# Reshaping a minibinder's interface with a Bacteroidota toxin

The starting design is a helical minibinder of 64 residues, and the modelling finds no dependable way to seat it on its target. That target is a toxin from Bacteroidota, and the sequence shown may be a single domain of it. All structures and binding effects here are computed, not measured, and may be mistaken.

Target sequence: MNSYILSLKADNDLDDITDYTLEVWGENQTHDYVTQLLLCLQSLADKPELGRSAAEYGLSLKRYNYKAHTIFYEPTKKGIFIVRILGQKQDFKRHM

Starting design: MSYKRRRRRLFFKILKDLLEHPDEYAKMTDEEIVAELKKKLPEYDPEDVRELALDAIDIVRARQ

Each mutant is made from the working design, meaning the best one so far, and is compared with it. Changes are always in the binder, and residues of the toxin are marked as the target's.

## The binder's fourth helix

R63→N, near the binder's C terminus, is predicted to leave binding about the same. The shorter, neutral asparagine rests against target L39. Since the starting design has no reliable placement, there is no telling what the arginine does there by comparison, and the change is not kept.

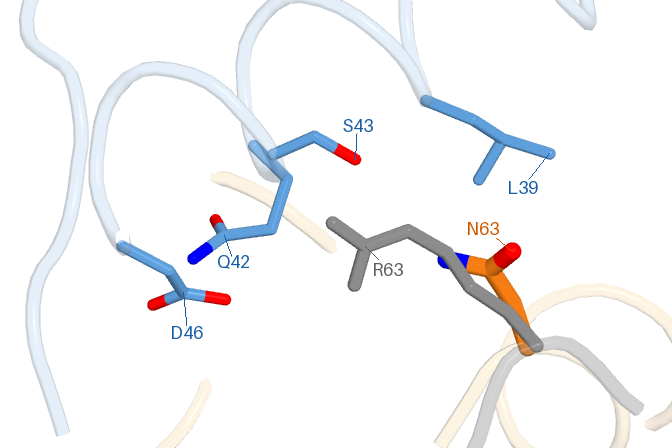
R63→N is shown near target L39, Q42, S43 and D46, with the old side chain in gray, the new one in orange and the target's residues in blue. Each close-up shows one of several predicted models, with close polar atoms joined by dashes; the description keeps to bonds found in a majority of the models.

## The first helix and the start of the second

L19→Q, late in the first helix, is expected neither to help nor to hurt. Glutamine replaces a branched hydrocarbon with an amide that can donate and accept hydrogen bonds. The binder's position remains uncertain, so no partner can be assigned to either side chain, and the starting design stays the working design.

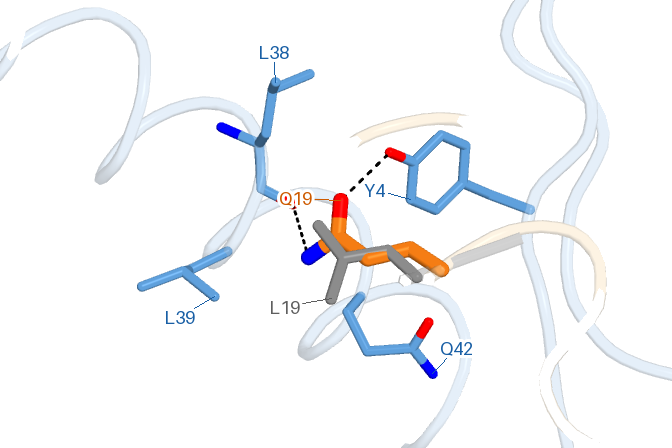
L19→Q is shown with target Y4, L38, L39 and Q42.

The calculation disfavors F12→K + D23→N. One change puts a positive charge in place of an aromatic ring on the first helix, and the other removes a negative charge from the second. Both make the binder more positive, but with no trustworthy contacts before or after, the loss cannot be traced to either one.

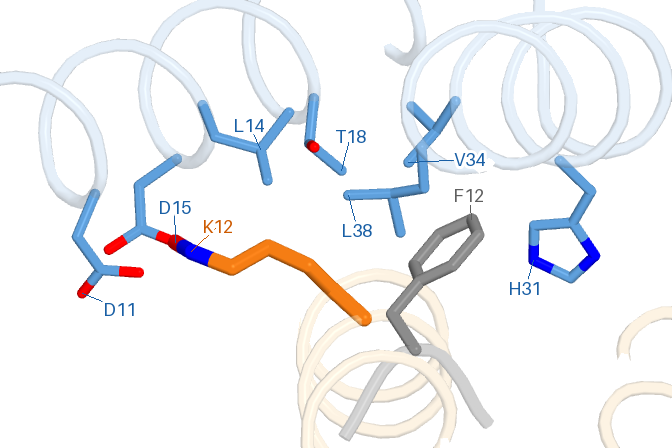
F12→K is shown among target residues including D11, L14, D15, T18, V34 and L38.

L15→F + K16→T is predicted to diminish binding. These neighbors on the first helix become a bulkier ring and a short, uncharged side chain. Threonine branches close to the backbone and generally suits a helix less well than lysine, which may contribute, although the modelled complex is too uncertain to show a cause.

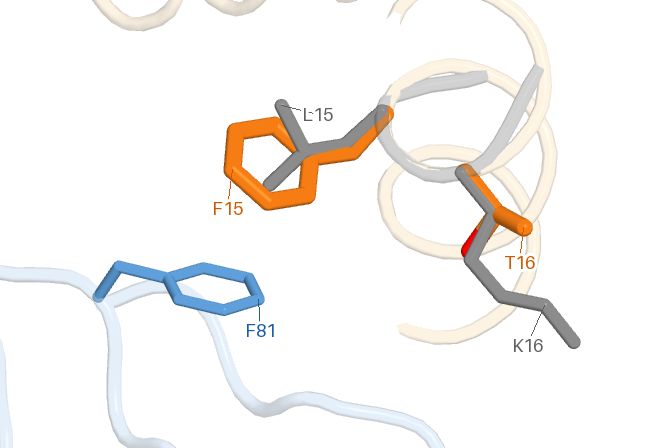
L15→F + K16→T is shown with target F81, with the old binder laid onto the new pose.

K16→A + L19→V is expected to hurt as well. Both changes shorten side chains about a turn apart on the first helix, and alanine also gives up the lysine's charge. That could leave less surface to meet the target, but neither version settles into a clear position that would confirm it.

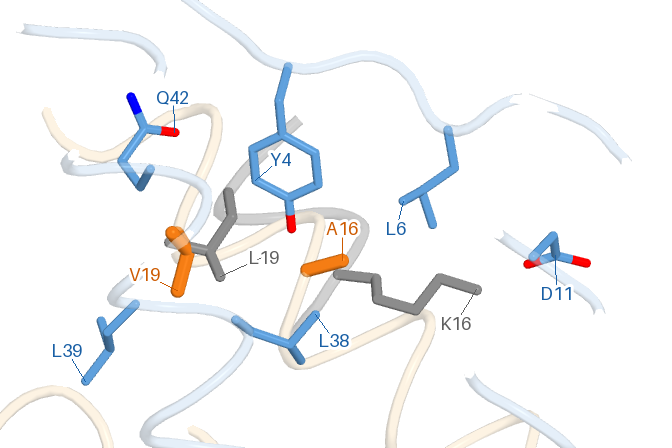
K16→A + L19→V is shown with target Y4, L6, D11, L38, L39 and Q42.

With F11→H, predicted binding is essentially unchanged. Histidine keeps a flat ring in the middle of the first helix while making it smaller and more polar. Neither ring can be placed against the target with confidence, and the working design retains phenylalanine.

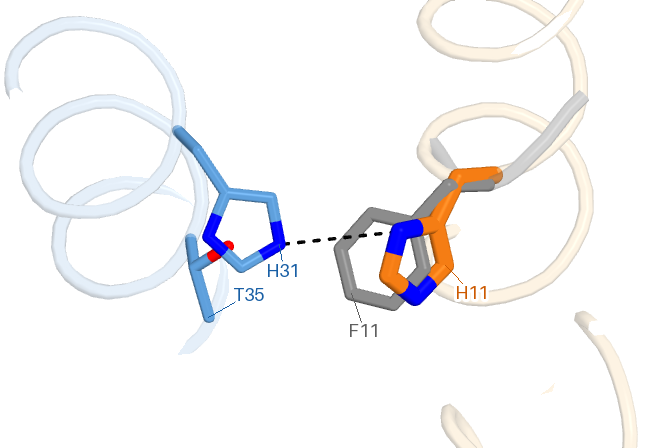
F11→H is shown beside target H31 and T35.

The calculation is indifferent to D23→F. Exchanging a small acid for a large hydrophobic ring is a drastic chemical step, yet the phenylalanine, early in the second helix, finds no lasting partner on the target. Added hydrophobic surface probably offers little when it has nothing to lie against.

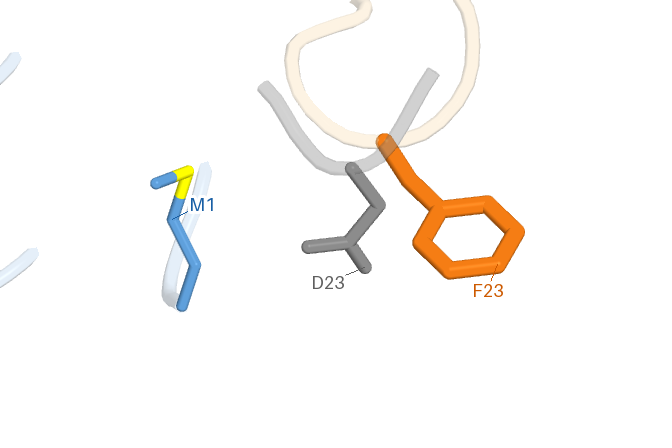
D23→F is shown with target M1.

K16→V + E20→Y makes no appreciable difference to predicted binding. It replaces a positive and a negative side chain on successive turns of the first helix with more hydrophobic ones. The contacts remain unresolved, and the result could reflect either two neutral changes or a gain that offsets a loss.

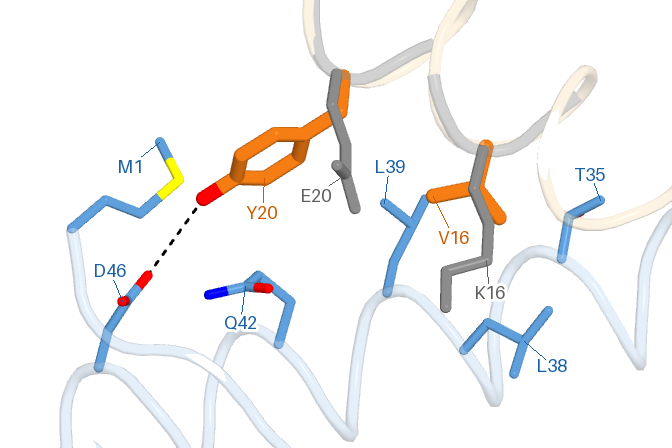
K16→V + E20→Y is shown with target M1, T35, L38, L39, Q42 and D46, with the old binder laid onto the new pose.

## The second helix and a binder loop

P22→A + D45→P is neither favored nor disfavored by the calculation. Proline restricts the backbone, and this mutant removes one from the beginning of the second helix while adding one to a loop. No well-defined complex emerges, so the working design is still the starting sequence.

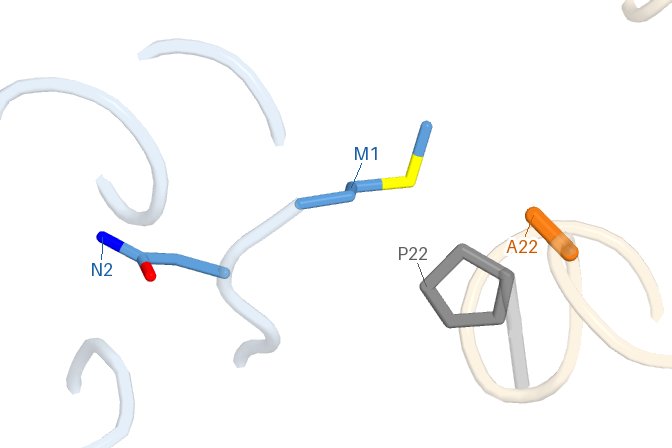
P22→A is shown near target M1 and N2.

## The first helix and the target's helical surface

F12→V + L19→Q is predicted to boost binding. Where the starting design has no settled position, this mutant has defined contacts. Binder V12 touches target L14, while binder Q19 lies against target Y4 and L38, forming hydrogen bonds to Y4 and to the backbone of L38.

Because L19→Q alone is neutral, the gain appears to need F12→V, either by itself or in concert with the glutamine. A reasonable inference is that compact valine lets the helix sit where the larger phenylalanine gets in the way. Both changes enter the working design.

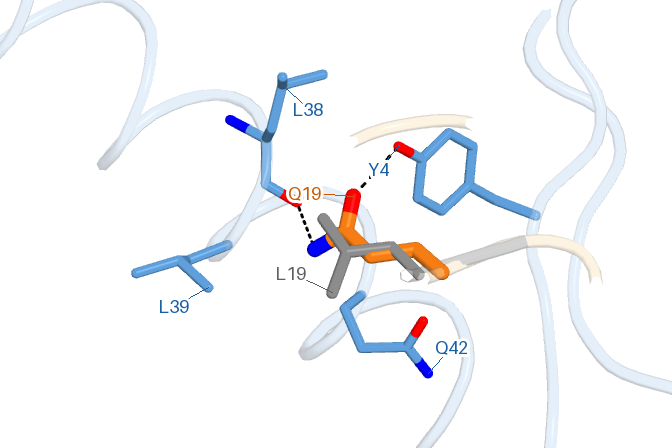
L19→Q is shown alongside target Y4, L38, L39 and Q42.

R9→G + Q64→M is expected to hurt badly. In the working design, binder R9 reaches from the first helix to form salt bridges with target D15 and D19, whereas the terminal Q64 only grazes target M1. The mutant can no longer be placed reliably. Glycine both removes the charge and tends to destabilize a helix, making it the likelier cause, though the two changes are not tested separately. Neither is kept.

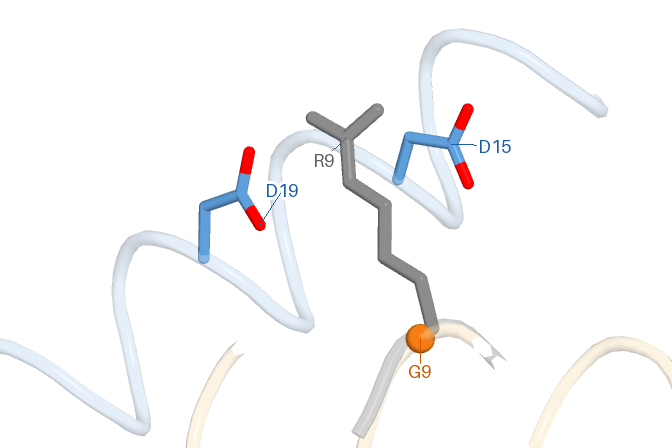
R9→G is shown with target D15 and D19, with the mutant laid onto the earlier design's pose.

The calculation strongly favors F11→W. Phenylalanine at this position contacts target H31. Tryptophan preserves that contact and extends to target T35, which it both touches and hydrogen-bonds. Elsewhere, binder V12 picks up target V34, and binder I59 loses touch with target T35.

Tryptophan offers a broad ring together with an NH donor, a pairing that plausibly suits a histidine and a threonine on neighboring turns of a target helix. The earlier F11→H also supplies a donor, but on a smaller ring and in a design without a settled position. W11 joins the working design.

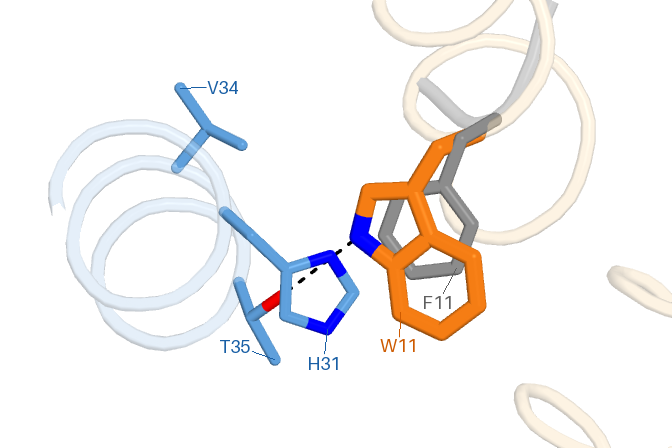
F11→W is shown with target H31, V34 and T35.

## The first helix near the target's N-terminal strand

K16→E is predicted to diminish binding sharply. Binder K16 runs along target Y4 and L6 and forms a salt bridge with target D11. With glutamate, the complex loses its defined arrangement, probably because an attraction to that aspartate becomes a repulsion. The working design keeps its lysine.

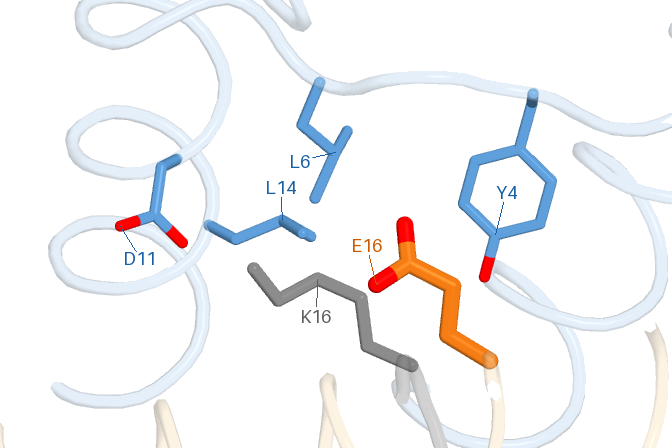
K16→E is shown with target Y4, L6, D11 and L14.

One turn farther along, E20→M is expected to help greatly. Glutamate rests against target Y4, while methionine covers both Y4 and L6 of the target strand. A flexible, nonpolar side chain is likely a better match for this aromatic and aliphatic patch than a carboxylate, which prefers to stay in water. The gain comes even though binder V12 loses target L14 and binder K16 loses target Y4. M20 is carried forward.

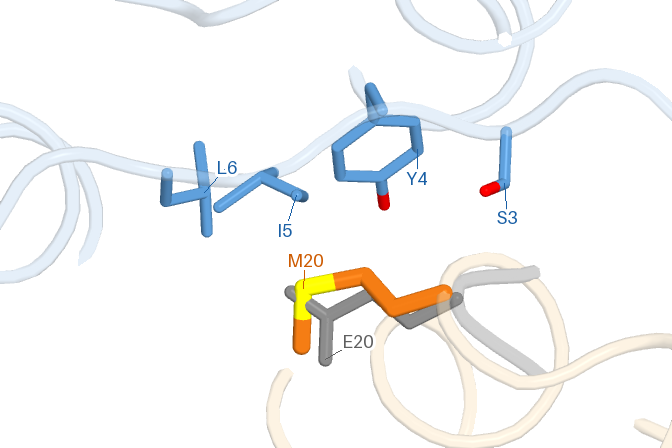
E20→M is shown beside target S3, Y4, I5 and L6.

## The middle of the first helix

W11→F, which restores the original residue, is disfavored by the calculation. The smaller ring still meets target H31 but cannot make the hydrogen bond to target T35. Neighbors adjust too: binder R8 trades its packing against target L22 and E27 for target T18, binder V12 loses target V34, and binder I59 regains target T35. The comparison supports tryptophan in a second sequence background, and W11 stays.

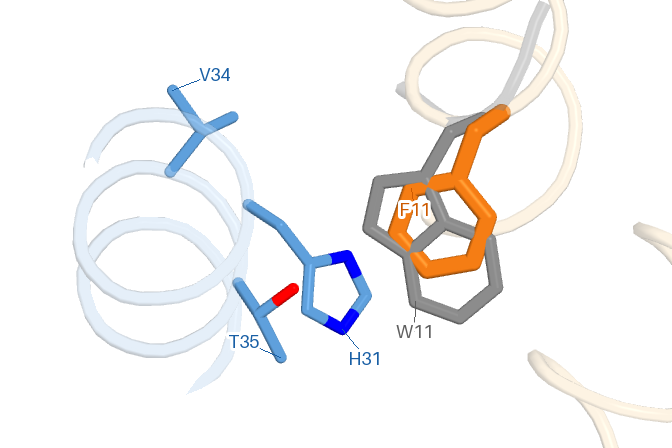
W11→F is shown with target H31, V34 and T35.

V12→R is predicted to diminish binding by a wide margin. Valine nestles among target T18, V34 and L38. Arginine instead touches target L14 and L38 and forms salt bridges with target D11 and D15, and the binder shifts on the target. Binder R5 moves its packing from target D19 to D15 and pairs with target D16, while binder R8 leaves target L22 and E27 for T18.

New salt bridges therefore do not guarantee a better prediction. The long, charged side chain seems to displace the helix from a better fit, a reading consistent with the weaker showing of designs carrying phenylalanine or lysine here. Valine is retained.

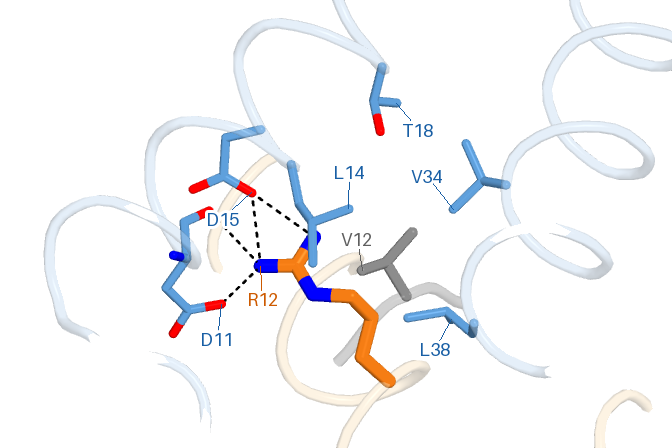
V12→R is shown among target D11, L14, D15, T18, V34 and L38.

## The whole interface

The best design overall carries F11→W + F12→V + L19→Q + E20→M. The calculation favors it by far over the start and places it on the target with confidence.

Final design: MSYKRRRRRLWVKILKDLQMHPDEYAKMTDEEIVAELKKKLPEYDPEDVRELALDAIDIVRARQ

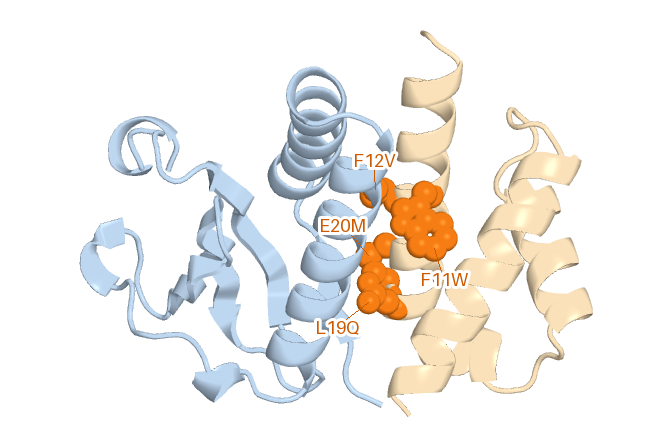
The final complex is shown with the target in pale blue, the binder in pale orange and the side chains that differ from the start as orange spheres.

The predictions favor a binder whose first helix carries most of the interface, with positive side chains facing the target's acids. Binder R5 pairs with target D19, R8 with target E27, R9 with target D15 and D19, and K16 with target D11. Binder L15 adds nonpolar contact with target T35 and L38. Outside that helix, binder P22 meets target M1 and S3, and binder I59 and R63 meet target L39, though these mutants do not establish how much those contacts matter.

Along the first helix, the calculation prefers a large aromatic ring with a hydrogen-bond donor at position 11, facing target H31 and T35, and a small nonpolar side chain at 12, among target T18, V34 and L38. At 20 it prefers a flexible hydrophobic side chain over target Y4 and L6. Glutamine at 19 supplies hydrogen bonds, although it is part of a predicted gain only alongside valine at 12. The predictions argue against a bulky or charged residue at 12, an acid at 16 or 20 and, less certainly, glycine in place of the arginine at 9.